The target was glutaredoxin, with the sequence: MNPSDQTHSPGADPFDDGVDVLLVTSRACHLCEQAKDVLERLSGDYPLTWREVDMASSEGSAIVRSSRARFPPMIVVAGQFYGYGRLSEKKLRKDLERLMKET

The starting antibody Fv, numbered sequentially along its heavy (H:) and light (L:) chains, was: VH: QVQLVQSGAEVKKPGSSVKVSCKASGYTFTDYDIEWVRQAPGQGLEWMGIISPYIGEADYNQRFKGRVTITADESTSTAYMELSSLRSEDTAVYYCARADYDYFGALDLWGQGTLVTVSS VL: DIVMTQTPLSLSVTPGQPASISCRSSQSLRQRLFGDQLHWYLQKPGQSPQLLIYEVSDRFSGVPDRFSGSGSGTDFTLKISRVEAEDVGVYYCMQITQIPFTFGQGTKLEIK

Modelled complex:
Amino acid sequence: MNPSDQTHSPGADPFDDGVDVLLVTSRACHLCEQAKDVLERLSGDYPLTWREVDMASSEGSAIVRSSRARFPPMIVVAGQFYGYGRLSEKKLRKDLERLMKET
Amino acid sequence: QVQLVQSGAEVKKPGSSVKVSCKASGYTFTDYDIEWVRQAPGQGLEWMGIISPYIGEADYNQRFKGRVTITADESTSTAYMELSSLRSEDTAVYYCARADYDYFGALDLWGQGTLVTVSS
Amino acid sequence: DIVMTQTPLSLSVTPGQPASISCRSSQSLRQRLFGDQLHWYLQKPGQSPQLLIYEVSDRFSGVPDRFSGSGSGTDFTLKISRVEAEDVGVYYCMQITQIPFTFGQGTKLEIK
């Protein structure tokens, strides 16, 4: 039999280690810069990490094709397409608060 | 200040075409989609299609595909809807509206509407 | 196409009393972890529609807190806790989960 493998921490909630955000961007995109500012502020207040993905990359273009997004940025929160265009700090705060209370 | 202003009312004969304009002001035109919605007299709202001025691409309600063309002119911040082969049942008020992703694609700004009357 | 069905189609309310409007979709509007793609509009007499509630339950800027939205999946409700004269008009729900986007038939609210 296999030896006991040290797996993930017991009781891990999808959001226990924080929330991962993907920001799909293009060059010369002022809404992308606005979204980065929002995500930086929220990362200071919540256990949120984020990374940028170029929409021309294979990962970025796959997200564009599978969503109804029509212009950058596209936002994916915890692996789920969240929205595109202007990122609302107020709305994302509300959604993050709700998700964390469910734990 | 932030507004969508549409062209004036039109009276058309069956079989002709109409082109309604929708001029945006007070905001960055290419940051939002523009949708077209019509309302026949005494009736509800019917979605016609959407355009993304940023990339210049449109999608249509299949009901209207073949008769409707939606375009945008970035240089004048103006969207257009052209409906061809007009029939009496096309008599309606035609609205343009801005889709704002800050409100998850809700139509947060509407034009004043353009009455198009199709009569023989 | 997703068919949106509103009930009632007409509602007559005494000022100060509550009102409730139902919107049902023919297919689920659910987006796994985050809000359903369902918005509410009010068209006052002689006016263009105006955004009232977005993403099921969030009030648009300037909308009084007597308006509230709820629901998920296929069943959604707009409530007015105390109807006022300025609330007269036709209320529409709208789905934007898939093209073509579709509205409910509208609910006409009148004061009796």

None of these binders was made or assayed; all structures and binding effects are predictions.

Round 1 combined L:Q31L in CDR-L1 with L:D58R in CDR-L2. Following these mutations, the Fv was predicted to bind more weakly, and the starting design remained the reference, the best design so far. The L:Gln31 backbone had hydrogen-bonded to Gln80 (unprefixed residues are the target's), and L:Asp58 had formed salt bridges with Lys91 and Lys94. The variant could not be placed reliably. An arginine facing these lysines may have been repelled, but neither mutation was tried alone.

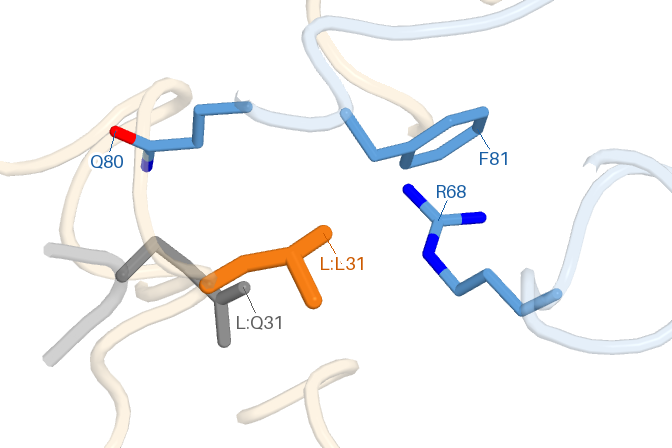
L:Q31L laid onto the reference pose near Arg68, Gln80 and Phe81, with the old side chain gray, the new one orange and target residues blue. The close-ups each come from a single predicted structure, whose polar contacts are dashed; the text counts only contacts that most of the models share.

Round 2 introduced H:Y101E in CDR-H3. In terms of predicted binding, this was an improvement, and the variant became the reference. The tyrosine had packed against Tyr84, whereas the glutamate only grazed Arg86, Ser88 and Lys91. Elsewhere, L:Phe34 lost contact with Val77 and Asp95. The gain may therefore have come from attraction to this basic patch rather than from packing.

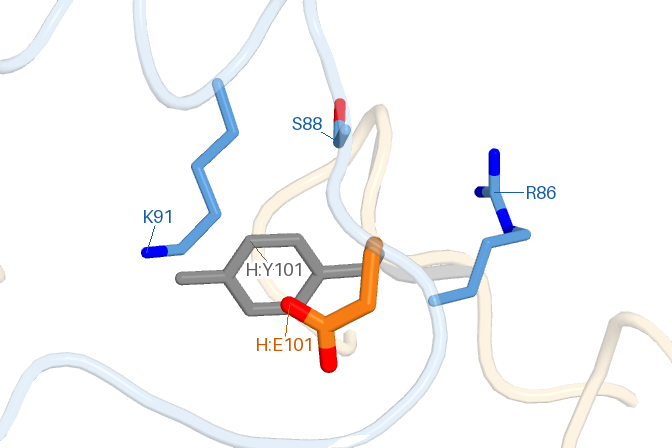
H:Y101E near Arg86, Ser88 and Lys91, with the earlier binder laid onto the variant's pose.

When the binder carried H:E101A in round 3, its computed affinity fell, so the glutamate was kept. Alanine skimmed the same target residues, and H:Ser52 lost a hydrogen bond to Arg70. Glutamate had now outperformed both a larger and a smaller neutral residue, suggesting that its charge mattered.

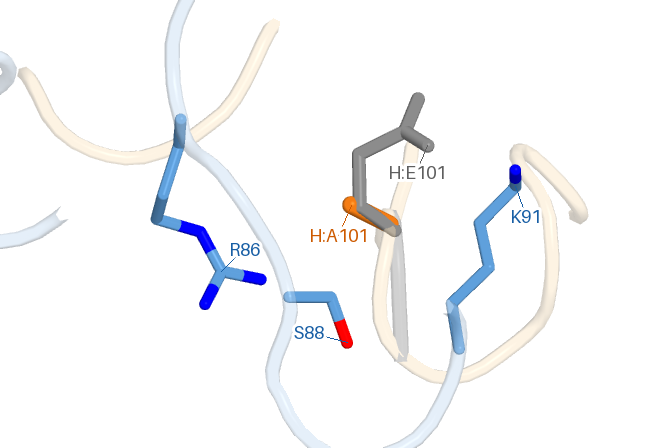
H:E101A with Arg86, Ser88 and Lys91.

Once H:E101Y and H:F104P were placed in CDR-H3 in round 4, modelled binding was far looser, and both were dropped. In the reference, H:Glu101 bordered the basic patch and H:Phe104 rested against Lys91 and Lys94; the variant had no dependable pose. Restoring tyrosine reversed round 2, and proline may also have distorted the loop, although its share was not isolated.

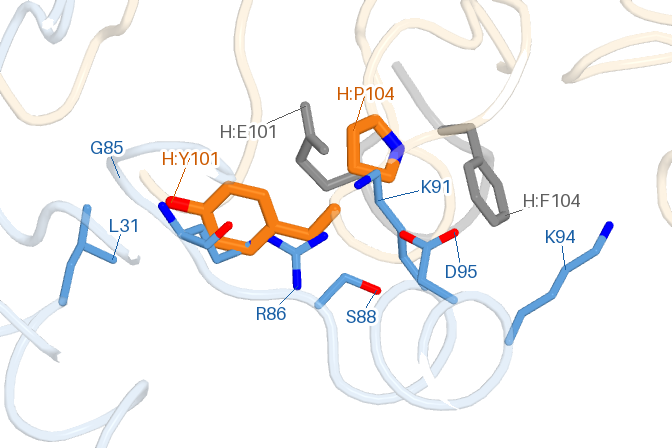
H:F104P and H:E101Y laid onto the reference pose near Arg86, Ser88, Lys91 and Lys94.

Round 5 paired H:D31L in CDR-H1 with L:L33R in CDR-L1. Following these mutations, predicted binding was about as strong as before, and the reference stood. H:Leu31 packed against Arg86, as the aspartate had, and added a backbone hydrogen bond to it. L:Arg33 kept the contact with Leu99 but traded packing on Val77 and Gln80 for hydrogen bonds to Gln80 and the Ala78 backbone. L:Phe34 gained contacts while H:Tyr32 lost Arg86, so gains and losses may have cancelled.

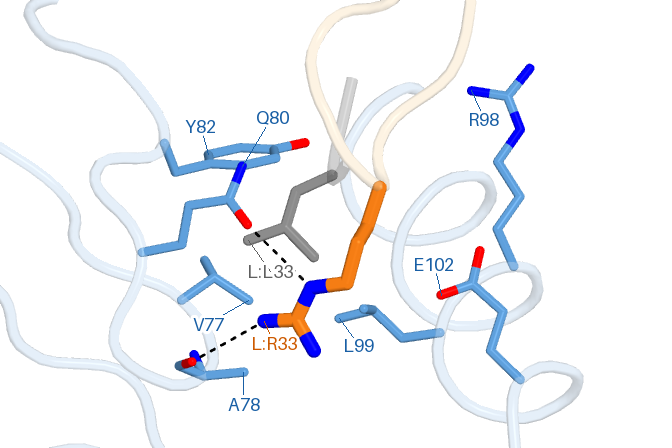
L:L33R with Val77, Ala78, Gln80 and Leu99.

Round 6 combined H:E57K in CDR-H2 with H:E101Y. For predicted binding, this was a large step backward from the reference, which was retained. H:Glu57 had lain at the edge of Arg70, and H:Glu101 near Arg86 and Lys91. No reliable pose emerged, but removing both acids and adding a lysine plausibly made the binder a poorer match for this positively charged surface.

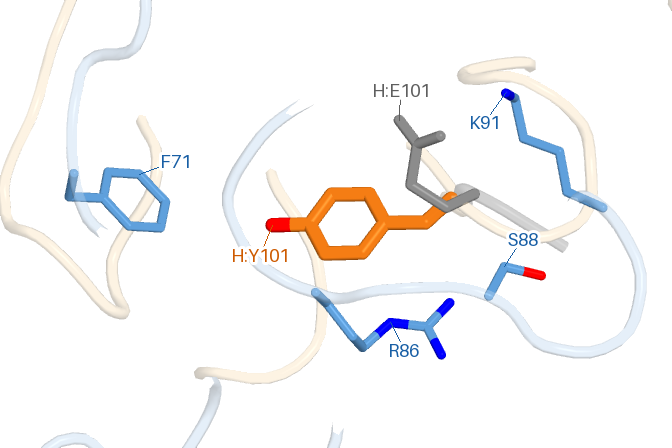
H:E101Y laid onto the reference pose near Phe71, Arg86, Ser88 and Lys91.

With H:D33M in CDR-H1 and L:G35P in CDR-L1 in round 7, expected affinity rose, and both entered the reference. H:Met33 exchanged the aspartate's salt bridge to Arg70 for packing against Phe71 and Tyr84, whose rings suit a flexible nonpolar side chain. L:Pro35 leaned on Arg98, which glycine had scarcely reached. H:Ile55 gained contact with Pro72, while H:Ser52 and H:Asp59 lost their polar bonds to Arg70. The added packing apparently outweighed those losses, though neither mutation could be credited alone.

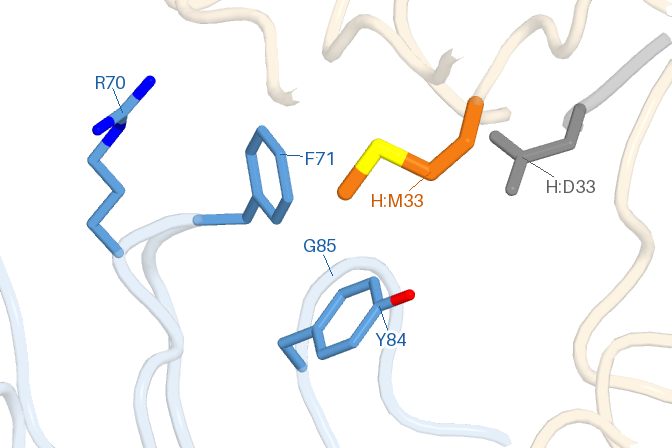
H:D33M with Arg70, Phe71, Tyr84 and Gly85.

Once H:F104A was introduced in round 8, the Fv was predicted to bind far more tightly, and it became the reference. Phenylalanine had pressed against Lys91 on a target helix, whereas alanine hardly met it. L:Glu55 gained a salt bridge to that lysine, and H:Glu101 settled against Arg86. Removing the ring probably let the binder's acidic residues approach their partners.

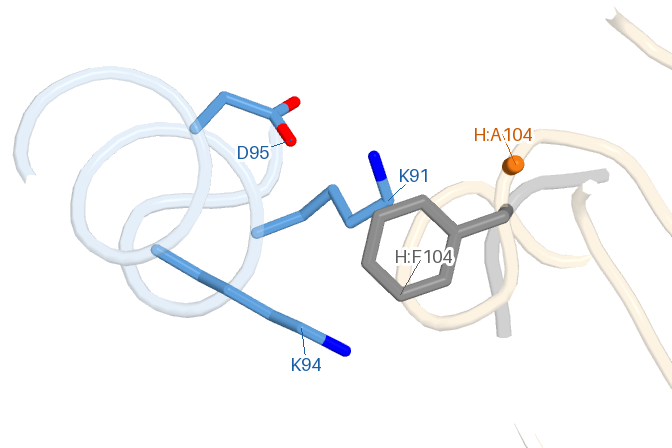
H:F104A with Lys91, Lys94 and Asp95.

Round 9 placed L:L33M and L:F34Y in CDR-L1. Following these mutations, modelled binding was weaker, and neither was kept. L:Phe34 had nestled among Val77, Gln80, Tyr82, Asp95 and Leu99, between strand and helix. Tyrosine retained only the packing on Tyr82 and hydrogen-bonded to the Val77 backbone. L:Met33 lost the leucine's contact with Ala78, and L:Arg32 lost its hydrogen bond there. A hydroxyl may fit this largely nonpolar site poorly, although the methionine could also have contributed.

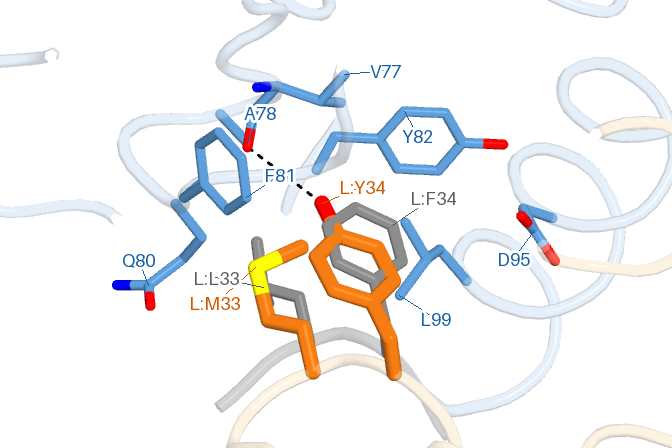
L:F34Y and L:L33M with Val77, Ala78, Gln80, Tyr82, Asp95 and Leu99.

Round 10 joined H:D31L with H:Y54S in CDR-H2. In terms of computed binding, this was neither a clear gain nor a clear loss, leaving the reference unchanged. H:Leu31 packed against Arg86, which the aspartate had only brushed. H:Ser54 contacted Leu31 of the target, whereas the tyrosine had lain against Cys29 and His30. The aromatic ring thus seemed dispensable, at least in this pairing.

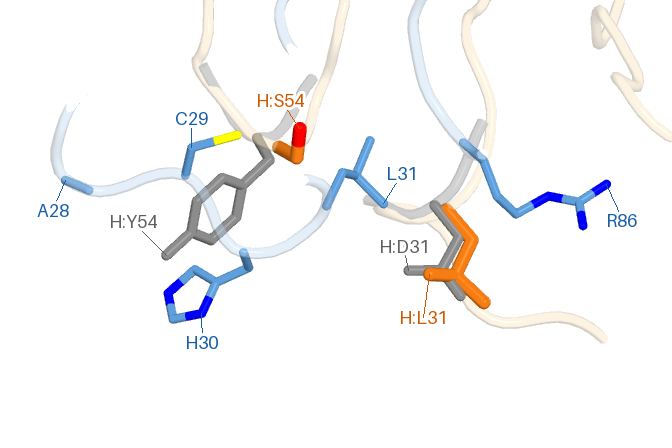
H:D31L and H:Y54S with target residues Cys29, His30, Leu31 and Arg86.

When the binder carried L:R32Q in CDR-L1 in round 11, its predicted affinity held roughly steady, and the reference was kept. The arginine had hydrogen-bonded to the Ala78 backbone and, through its own backbone, to Gln80. Glutamine made only a glancing contact with Gln80, suggesting that those bonds added little overall.

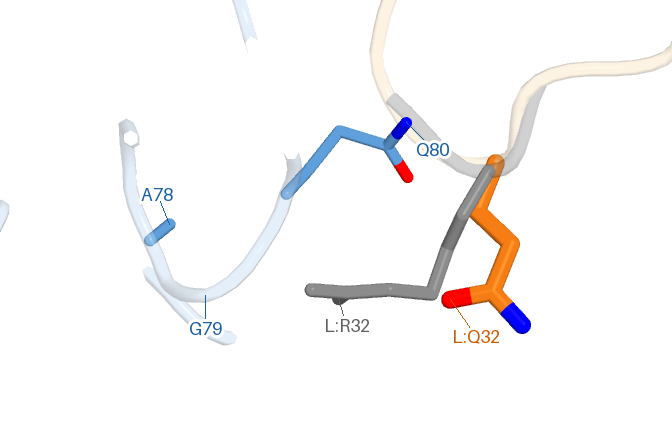
L:R32Q with Ala78, Gly79 and Gln80.

Once H:S52A in CDR-H2 and L:I99L in CDR-L3 were introduced in round 12, the Fv was expected to bind much as before, and neither was carried forward. Alanine packed against Phe71 as serine had, so the hydroxyl appeared unnecessary. L:Ile99 had lightly touched Arg68 and Phe71, and leucine grazed only Arg68. New contacts from H:Tyr54 to Leu31 and the Pro72 backbone brought no evident net benefit.

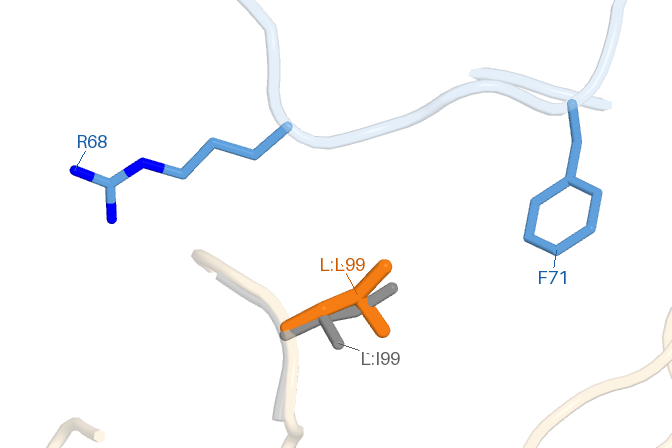
L:I99L with Arg68 and Phe71.

Round 13 combined H:Y54D with L:R32K. Following these mutations, predicted binding stayed about as strong, and the reference stood. H:Asp54 gave up the tyrosine's contact with Cys29 but packed against His30 and Leu31, hydrogen-bonding to both backbones and to the histidine side chain. L:Lys32 lost the arginine's hydrogen bonds, and L:Leu33 lost contact with Ala78. The new bonds may only have repaid the cost of stripping water from the aspartate.

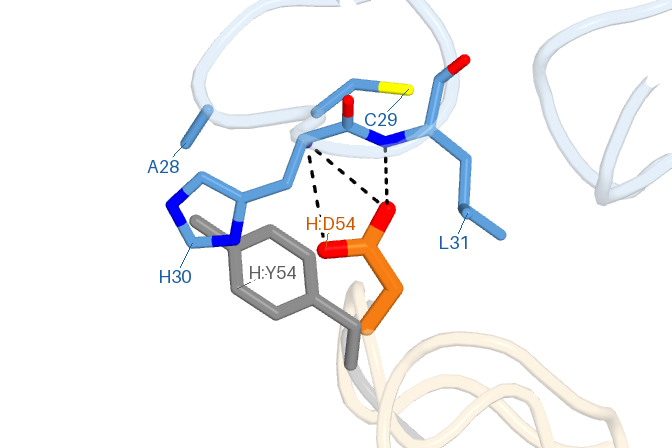
H:Y54D with Ala28, Cys29, His30 and Leu31.

Round 14 introduced L:Q31S. For modelled binding, it was essentially neutral relative to the reference and was not retained. Glutamine by now lay at the fringe of Gln80 and Phe81, and serine just reached Gln80, consistent with a peripheral role for this side chain.

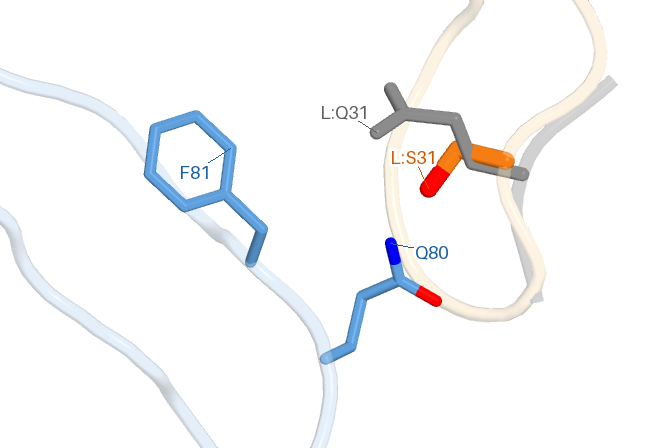
L:Q31S with Gln80 and Phe81.

With L:D58N in round 15, computed affinity remained about level, and the aspartate stayed in the reference. Its salt bridge to Lys94 gave way to a faint contact from asparagine. That bridge appeared to contribute little, perhaps because water screened it.

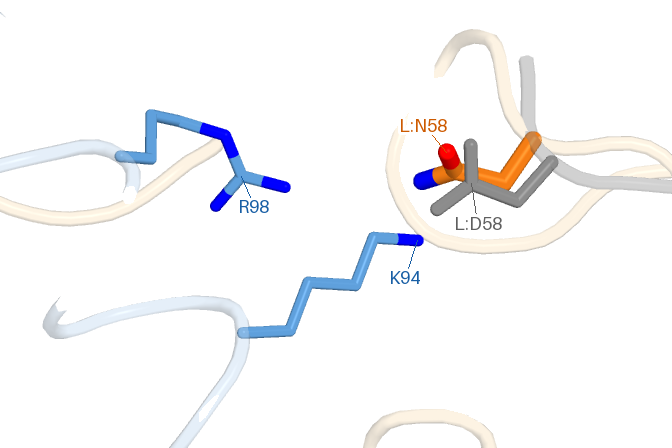
L:D58N with Lys94 and Arg98.

Once L:F34V in CDR-L1 and the framework mutation L:Y54Q were introduced in round 16, the Fv was predicted to bind far more loosely, and both were discarded. Of the phenylalanine's partners, valine reached only Tyr82, and L:Gln54 lost the tyrosine's marginal contact with Lys94. The pose shifted: H:Asp31 gained a salt bridge to Arg86, but H:Asp100 and H:Glu101 lost their hold on that residue, and H:Ile50 left Tyr84. An underfilled site around L:Val34 was a likely cause, though the mutations were not separated.

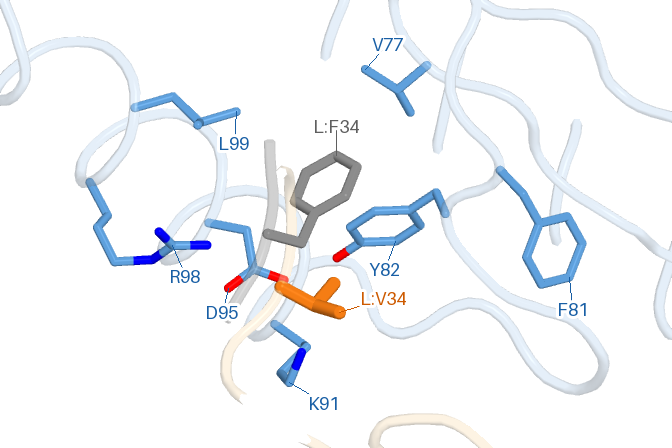
L:F34V with Val77, Tyr82, Asp95 and Leu99.

The best design overall was the round 8 variant, carrying H:D33M, H:Y101E, H:F104A and L:G35P. It was predicted to bind far better than the starting design, with a confidently modelled interface. Its sequence was: VH: QVQLVQSGAEVKKPGSSVKVSCKASGYTFTDYMIEWVRQAPGQGLEWMGIISPYIGEADYNQRFKGRVTITADESTSTAYMELSSLRSEDTAVYYCARADEDYAGALDLWGQGTLVTVSS VL: DIVMTQTPLSLSVTPGQPASISCRSSQSLRQRLFPDQLHWYLQKPGQSPQLLIYEVSDRFSGVPDRFSGSGSGTDFTLKISRVEAEDVGVYYCMQITQIPFTFGQGTKLEIK

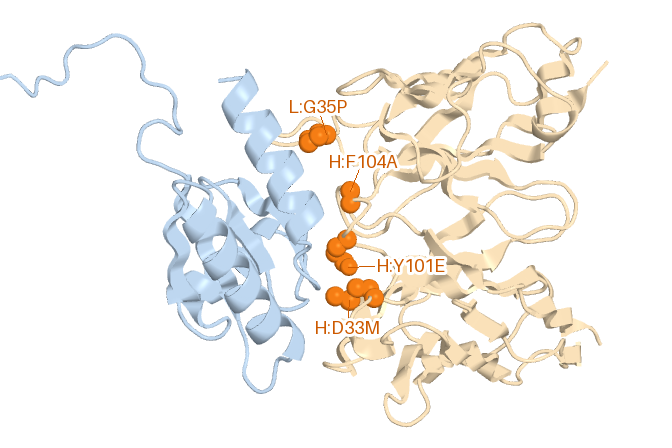
The whole final complex, with the target pale blue, the binder pale orange and side chains that differ from the start as orange spheres.

Taken together, the predictions favored acidic residues facing the target's basic ones, with nonpolar packing nearby. In CDR-H3, H:Asp100, H:Glu101 and H:Asp102 gathered around Arg86, and glutamate was preferred to tyrosine or alanine at H:101. A small alanine was strongly favored at H:104, apparently leaving Lys91 free to pair with L:Glu55. H:Met33 and H:Ile50 supplied nonpolar surface for Phe71 and Tyr84. In CDR-L1, L:Leu33 and the ring of L:Phe34 covered the site around Val77, Gln80, Tyr82 and Leu99, while L:Pro35, favored jointly with H:Met33, rested on Arg98.

The predictions tolerated the substitutions tried at H:31, H:52, H:54, L:32 and L:99, as well as serine at L:31, arginine at L:33 and asparagine at L:58, often in pairs. Extra hydrogen bonds did not by themselves signal a gain. The predictions disfavored losing the acid at H:101. On the evidence of paired mutations only, they also argued against positive charge at H:57 or L:58, proline at H:104, and a smaller or more polar replacement for L:Phe34.